# Recognition of a phage anti-sigma factor by a nanobody

The target is the 10 kDa anti-sigma factor of Gelderlandvirus. Its binding site is largely helical, with aliphatic and aromatic side chains lying among charged and polar ones. The binder is a nanobody (VHH) of 118 residues.

Target sequence: MTKFEVAREVVTIASLLIKFGRDDIVDKRDNFIAFINETMSGDKNWKRLNQSNFRKIISDLTVEEKGMLVEEFNEGFEDVYRHLTMHTNK

Starting nanobody: QVQLVESGGGLVQPGGSLRLSCAASGFTFSSAWMTWVRQAPGKGPEWIAVITNVGYILRTDSTKGRFTISRDNAKNTLYLQMTSLKPEDTALYYCAKIILGPGGRLYRGPGTQVTVSS

Modelled complex:
């Protein structure tokens, strides 16, 4: 999977959690990473996430890649991205 | 090819119960995230509940405590147990496979009608 494809999965899982009122899982990075790794454990192409590669996947998103995510998730992407970037210090 | 076939809908009085079933084929059911989505006339789709491949459950507040999603991986079947039904639950109910990726896309079946009326 490319870095962008991984970012899409991360955003998708976060948006579902937020939609169902489980932003508490998203807001604590260790918990969110554990949740993602557990739910993706059946996918052979999934490389397990950790704090380091999670941060890099989010920080390496280009302006073009963010634009593609905005098109797919609309207003939802901005909220999800805020959750994902605001938790680097928690 | 992915196939999803819902059943168990019908006409029921307020306060009644129904159990919806969804027979799945054409994909590895045990690896999939599954959902029930409903659509009432003139309204947008409403996601009711999600069950992940590992059995973690997400539910909407509006049906919390009344609707229970479950899966039987040995039978490739998804269930929705509905209790204490209200007229506002009247909708076409779809079983869907979640395609993880852009937009949380769905592969859904044709749906089963649930009508709650006295």
């Amino acid at each position: 999977m490319t870095k962008f494809e991984v970012a899409r999965e991360v955003v998708t899982i976060a948006s579902l959690l937020i939609k169902f009122g489980r932003d508490d899982i998203v807001d604590k990075r260790d918990n969110f990473i554990a949740f993602i790794n557990e739910t993706m454990s059946g996918d052979k192409n999934w490389k397990r996430l950790n704090q380091s590669n999670f941060r890099k996947i989010i920080s390496d998103l280009t302006v073009e890649e963010k634009g593609m995510l905005v098109e797919e998730f609309n207003e939802g992407f901005e909220d999800v991205y805020r959750h994902l970037t605001m938790h680097t210090n928690k | 090819q992915v196939q999803l076939v819902e059943s168990g809908g019908g006409l029921v009085q307020p306060g009644g119960s129904l159990r919806l079933s969804c027979a799945a084929s054409g994909f590895t059911f045990s690896s999939a995230w599954m959902t029930w989505v409903r659509q009432a006339p003139g309204k947008g789709p409403e996601w009711i509940a999600v069950i992940t491949n590992v059995g973690y459950i997400l539910r909407t507040d509006s049906t919390k405590g009344r609707f229970t999603i479950s899966r039987d991986n040995a039978k490739n079947t998804l269930y929705l147990q509905m209790t204490s039904l209200k007229p506002e639950d009247t909708a076409l109910y779809y079983c869907a496979k979640i395609i993880l990726g852009p937009g949380g896309r769905l592969y859904r079946g044709p749906g089963t009608q649930v009508t709650v009326s006295s």

Numbering runs sequentially along each chain and follows no antibody scheme. All structures and binding effects here are computational predictions, with no experimental measurement behind them. Each round mutates the nanobody, starting from the best design so far, and is judged against that design.

## CDR2 and target Glu38 and Thr39

Round 1 makes p.Val54Phe in CDR2, where the valine only grazes target Glu38 and Thr39. Following this mutation, the nanobody is predicted to bind more strongly, and Phe54 is carried forward. The ring rests against target Phe35, Glu38 and Thr39. Nearby, binder Thr52 gains contact with target Phe35, binder Tyr56 reaches target Ile25, and binder Asn53 adds a hydrogen bond to the backbone of target Glu38. The larger side chain probably covers surface that valine cannot reach, helping the loop settle.

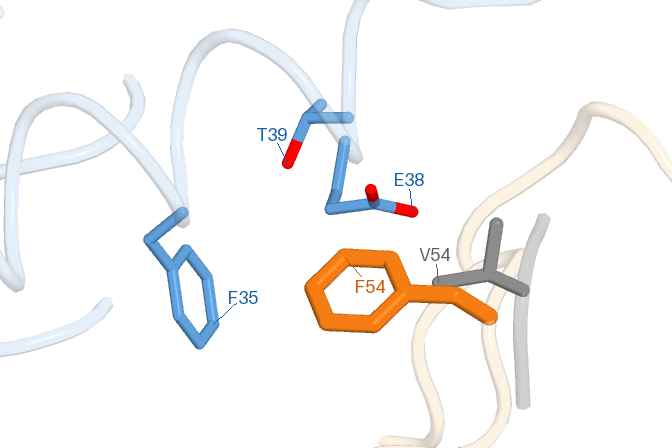
The p.Val54Phe site, with the old side chain in gray, the new one in orange, and target Phe35, Glu38 and Thr39 in blue. The close-ups each come from a single predicted structure, whose polar contacts are dashed; only those that persist from model to model count as bonds in the text.

Round 2 introduces p.Asn53Gln, lengthening a residue that hydrogen-bonds to the backbone of target Glu38 and Thr39. When this is modeled, the complex is greatly destabilized, so Asn53 stays. No reliable binding arrangement emerges. Since the amide is conserved, reach is the likely problem: an extra methylene could carry it past backbone partners that have little freedom to follow.

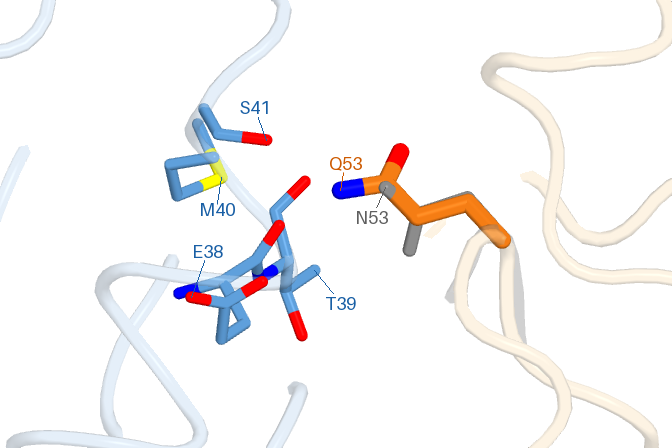
The p.Asn53Gln variant laid onto the earlier pose, beside target Glu38, Thr39, Met40 and Ser41.

## The hydrophobic face

Round 3 tests p.Trp33His in CDR1, whose indole lies against target Ile13, Leu16, Phe35 and Thr39. For this variant, we would expect weaker binding than for the best design so far, and it is dropped. His33 touches target Thr39 and hydrogen-bonds to its backbone but loses the hydrophobic partners. Binder Thr52 also leaves target Phe35, and binder Asn53 loses its bond to target Glu38. A small polar ring apparently cannot replace the indole's broad surface.

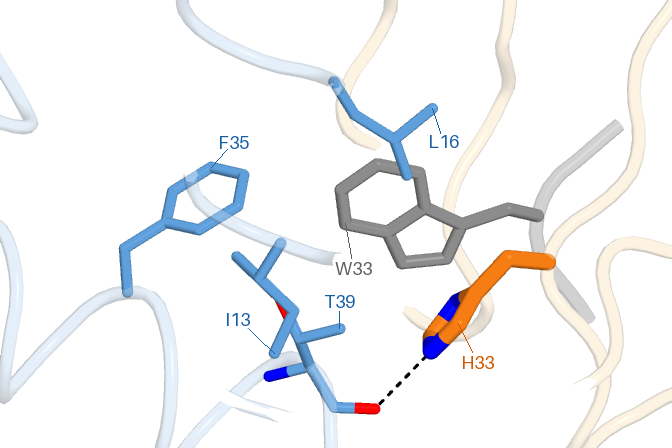
The p.Trp33His site with target Ile13, Leu16, Phe35 and Thr39.

Round 4 combines p.Leu58Ser/p.Arg59Trp in CDR2. The leucine sits on target Leu17 and Phe20, while the arginine merely brushes Phe20. After these mutations, the nanobody is expected to hold the target more loosely, and neither is kept. Ser58 makes only marginal contact with target Phe20 and Arg22, and Trp59 finds no lasting partner. Lost leucine packing is a plausible cause, though the two effects are not separated.

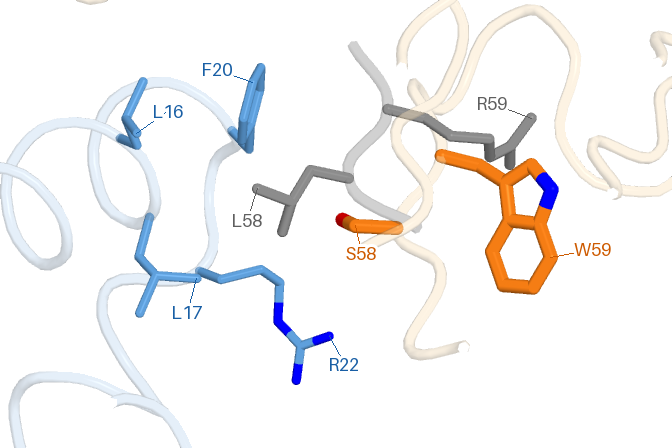
The p.Leu58Ser/p.Arg59Trp sites with target Leu16, Leu17, Phe20 and Arg22.

Round 5 makes p.Trp33His/p.Arg59Phe, replacing the indole on the hydrophobic face and the arginine at the edge of target Phe20. Modeling suggests that the nanobody loses much of its affinity, and the pair is discarded. The variant cannot be placed with confidence. Histidine was already unfavorable alone, but no contacts are available to show what the phenylalanine contributes.

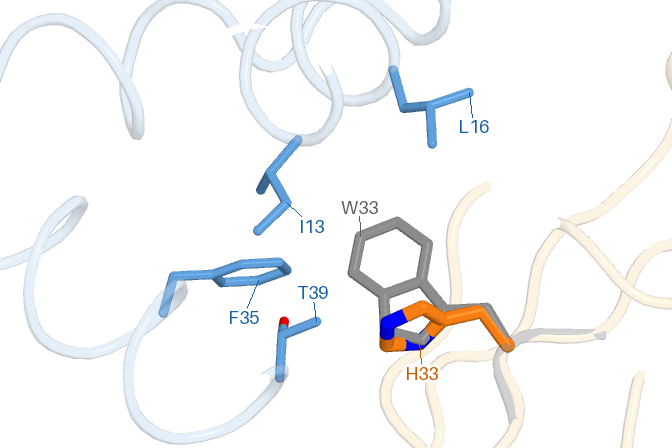
The p.Trp33His mutation laid onto the earlier pose, with target Ile13, Leu16, Phe35 and Thr39.

## CDR3 and the charged edge

Round 6 brings p.Gly101Asn/p.Arg105Lys to CDR3. The glycine backbone hydrogen-bonds to target Glu9, while the arginine has no persistent contact. In this mutant, predicted binding is enhanced, and both mutations are carried forward. Asn101 hydrogen-bonds to target Arg8 and Glu9, while Lys105 remains unengaged. Further bonds form from binder Trp33 to target Thr39 and from the backbone of binder Leu100 to target Thr12. An amide both donates and accepts hydrogen bonds, which may suit these oppositely charged neighbors, but neither mutation is tested alone.

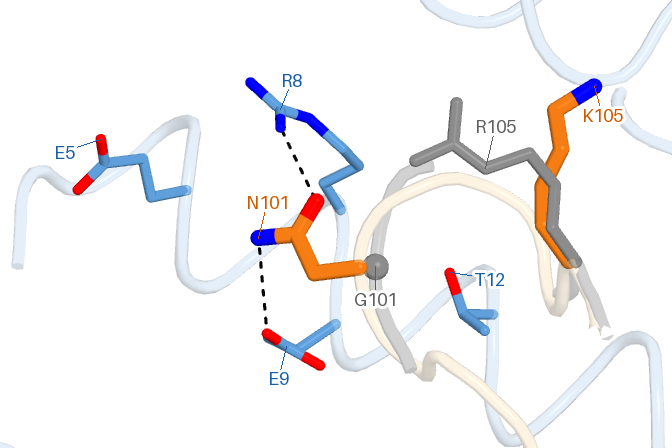
The p.Gly101Asn/p.Arg105Lys sites with target Glu5, Arg8, Glu9 and Thr12.

## Around target Phe35

Round 7 tests p.Tyr56Ser in CDR2, where the tyrosine hydrogen-bonds to target Arg22 and lies against Ile25 and Phe35. Following this mutation, the nanobody is predicted to bind more weakly, so Tyr56 stays. Serine retains only the Phe35 contact, probably because it is too short to span the patch. CDR3 also loses hydrogen bonds to target Glu9, Thr12 and Glu72.

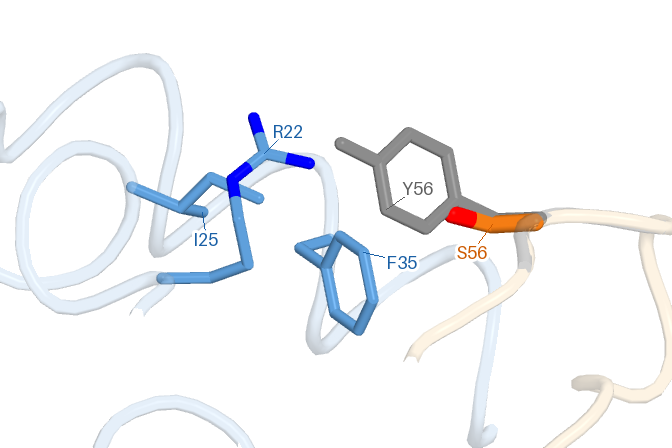
The p.Tyr56Ser site with target Arg22, Ile25 and Phe35.

Round 8 makes p.Trp33Phe/p.Tyr56Val. Both original rings touch target Phe35, and they hydrogen-bond to target Thr39 and Arg22, respectively. When the pair is modeled, the complex is destabilized, and it is set aside. Phe33 keeps most of the packing but loses target Ile13 and the Thr39 bond, while Val56 scarcely reaches target Phe35. New contacts elsewhere, including those of binder Val50 and Leu58 with target Leu16, apparently do not compensate.

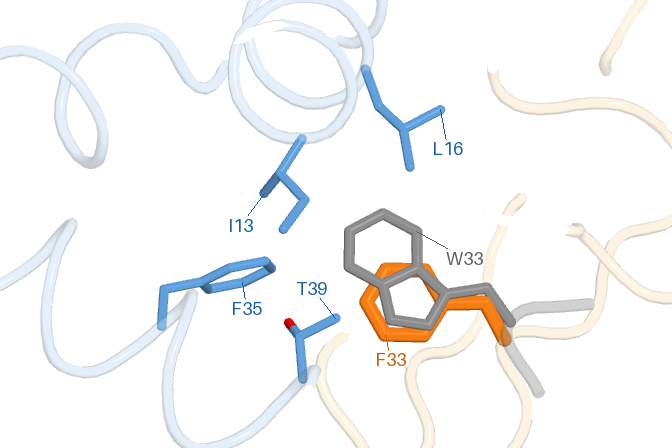
The p.Trp33Phe site with target Ile13, Leu16, Phe35 and Thr39.

## The flanks of the site

Round 9 introduces p.Asn53His/p.Gly103Leu. The asparagine bonds to the target backbone at Glu38 and Thr39, and the CDR3 glycine bonds through its own backbone to target Glu72. For this variant, we would expect far weaker binding, and it is rejected. No dependable pose is found. Histidine may miss the backbone partners, leucine may crowd CDR3, or both.

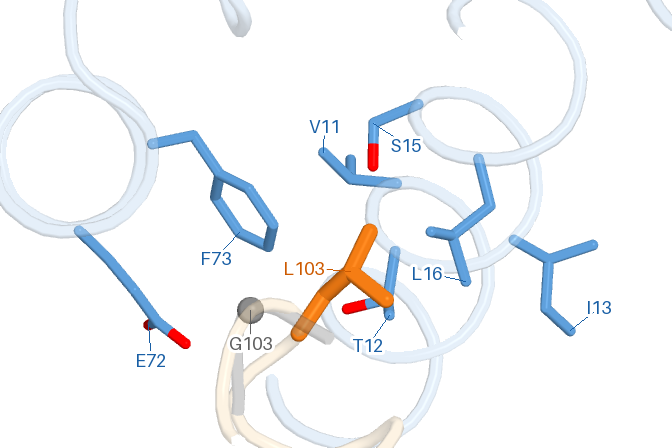
The p.Gly103Leu mutation laid onto the earlier pose, near target residues including Thr12, Leu16, Glu72 and Phe73.

Round 10 applies p.Phe54Val, returning the ring on target Phe35, Glu38 and Thr39 to the starting residue. After this reversion, the modeled nanobody holds on far more loosely, so Phe54 stays. Valine still meets Glu38 and Thr39 but not Phe35. Binder Thr52 also loses that residue, while binder Trp33 and Asn53 lose their bonds to target Thr39 and Glu38, respectively. As in round 1, the ring seems to support its neighbors.

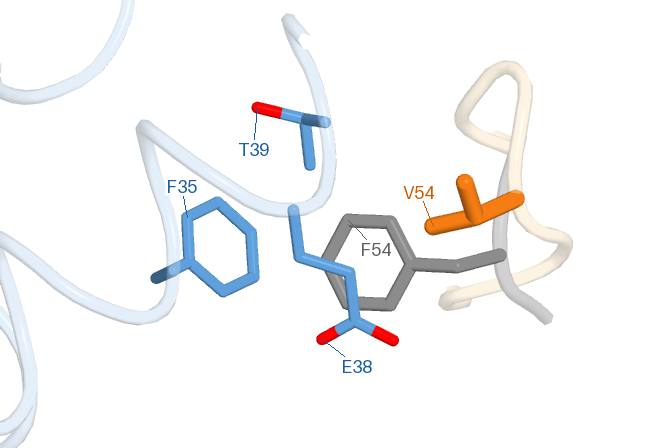
The p.Phe54Val site with target Phe35, Glu38 and Thr39.

Round 11 combines p.Trp33Tyr/p.Asn53Tyr, replacing residues that both touch and hydrogen-bond to target Thr39. Modeling suggests a large loss of affinity, and neither mutation is kept. The binding geometry is uncertain. A tyrosine may be too bulky at position 53 and cover too little at position 33.

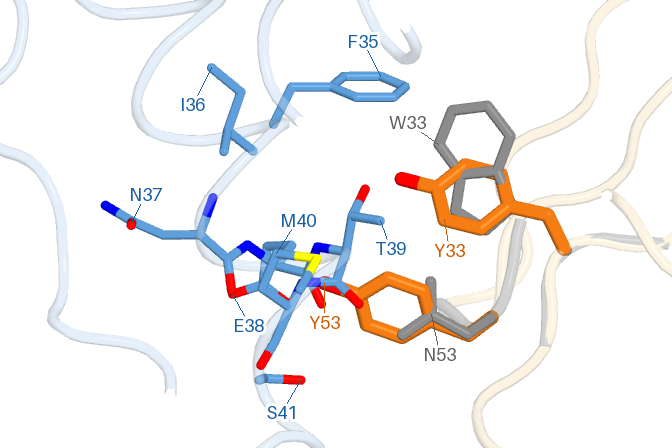
The p.Trp33Tyr/p.Asn53Tyr variant laid onto the earlier pose, along target Phe35 through Ser41.

## Around target Phe20

Round 12 makes p.Thr52Met/p.Leu58Phe in CDR2. The threonine contacts target Phe35, and the leucine now contacts target Leu17, Phe20 and Arg22. In this mutant, predicted binding is sharply diminished, and the pair is dropped. Without a trustworthy pose, crowding by the larger side chains is only a conjecture.

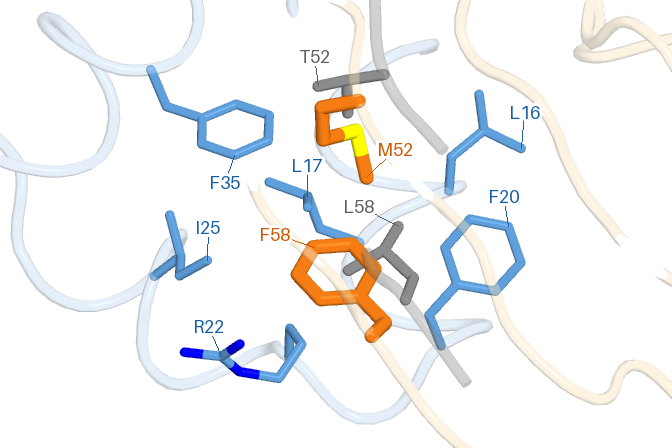
The p.Thr52Met/p.Leu58Phe sites with target Leu16, Leu17, Phe20, Arg22, Ile25 and Phe35.

Round 13 tests p.Val50Ile/p.Pro102Lys. The CDR2 valine rests on target Phe20, and the CDR3 proline skims target Arg8 and Glu72. Following these mutations, the nanobody is predicted to bind more strongly, and both are carried forward. Ile50 reaches target Leu16 as well as Phe20, while Lys102 only grazes Glu72. Binder Asn101 trades its side-chain hydrogen bonds for one from its backbone to target Arg8. Fuller hydrophobic packing could explain the gain, but so could a change in CDR3 on losing proline.

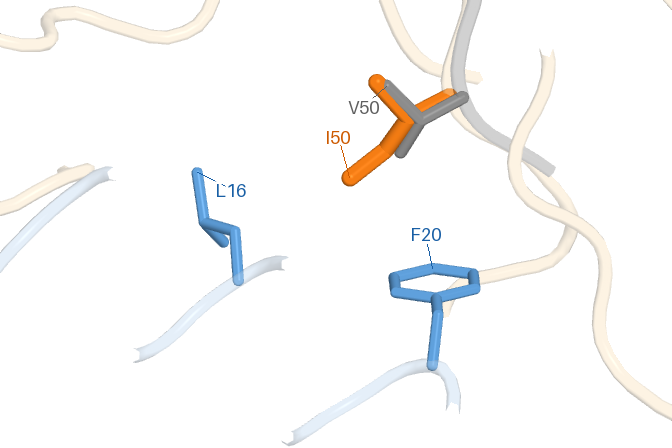
The p.Val50Ile site with target Leu16 and Phe20.

## The polar contacts of CDR2 and CDR3

Round 14 introduces p.Phe54Trp/p.Tyr56Arg. Both old rings lie against target Phe35, with the tyrosine also engaging target Arg22 and Ile25. When the pair is modeled, the complex is strongly destabilized, and it is discarded. Trp54 keeps the partners of phenylalanine. Arg56 still touches Phe35 but loses Ile25 and puts a positive charge beside Arg22, which binder Leu58 no longer contacts. Repulsion probably contributes, though a cost from tryptophan cannot be excluded.

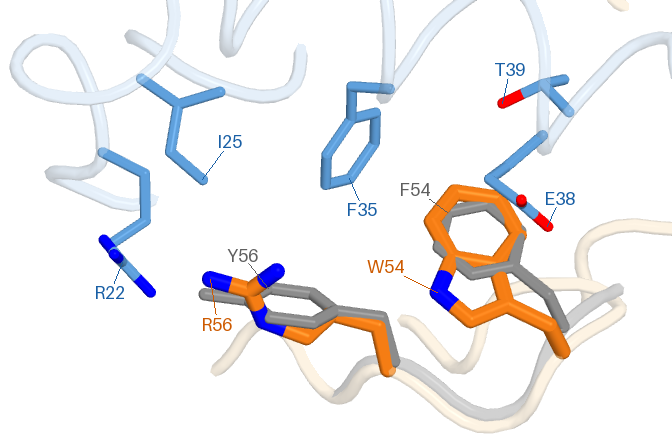
The p.Phe54Trp/p.Tyr56Arg sites with target Arg22, Ile25, Phe35, Glu38 and Thr39.

Round 15 makes p.Asn53Ser/p.Asn101Gly. The first asparagine bonds to the target backbone at Glu38 and Thr39, and the second engages target Arg8 and Glu9. For this variant, we would expect much weaker binding, so both asparagines stay. Ser53 hardly reaches Thr39, whereas the Gly101 backbone bonds to target Arg8 and Thr12. Binder Trp33 loses target Ile13, and binder Thr52 loses target Phe35. Serine is plausibly too short, although glycine may also loosen CDR3.

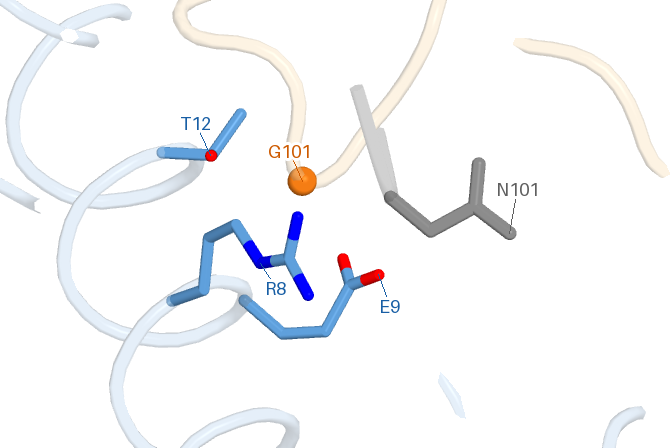
The p.Asn101Gly site with target Arg8, Glu9 and Thr12.

Round 16 combines p.Thr52Ile/p.Leu100Val. The threonine adjoins target Phe35, and the leucine backbone bonds to target Thr12. After these mutations, the nanobody is expected to hold on far more loosely, and neither is retained. No well-defined complex emerges, so contacts cannot explain the cost of these modest substitutions.

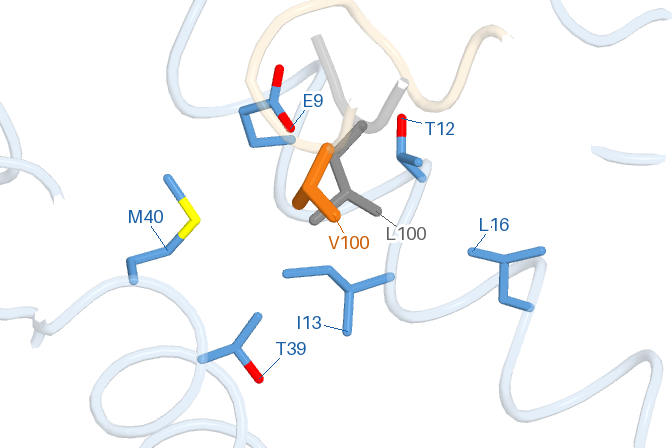
The p.Leu100Val site with target Glu9, Thr12, Ile13, Leu16, Thr39 and Met40.

## The interface as a whole

The best design overall comes from round 13 and carries p.Val50Ile/p.Val54Phe/p.Gly101Asn/p.Pro102Lys/p.Arg105Lys. Its interface is modeled with confidence, and its predicted binding is far better than that of the starting nanobody.

Final nanobody: QVQLVESGGGLVQPGGSLRLSCAASGFTFSSAWMTWVRQAPGKGPEWIAIITNFGYILRTDSTKGRFTISRDNAKNTLYLQMTSLKPEDTALYYCAKIILNKGGKLYRGPGTQVTVSS

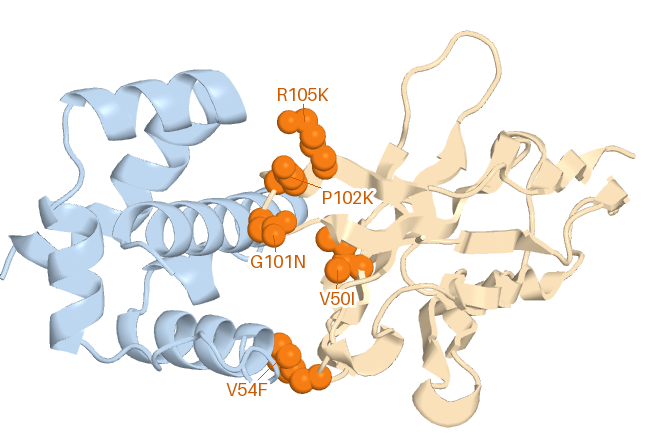
The final complex, with the target in pale blue, the nanobody in pale orange, and side chains that differ from the start as orange spheres.

The predictions favor an aromatic cluster around target Phe35: binder Trp33 spanning the hydrophobic face, Phe54 lying over target Glu38 and Thr39, and Tyr56 reaching target Arg22. At binder position 53, they favor asparagine, whose amide seems to sit at the distance the target backbone requires. Binder Ile50 and Leu58, with framework Trp47 and Thr60, cover the patch around target Phe20. CDR3 meets target Arg8, Thr12 and Glu72 mainly through its backbone, and its retained mutations, like Ile50, are supported only as members of pairs.

The predictions argue against shrinking the aromatics at binder positions 33, 54 and 56, or replacing Asn53. Paired mutations suggest, less certainly, avoiding a positive charge beside target Arg22, extra bulk at binder positions 52 and 103, and a change of size at Leu58 or Leu100.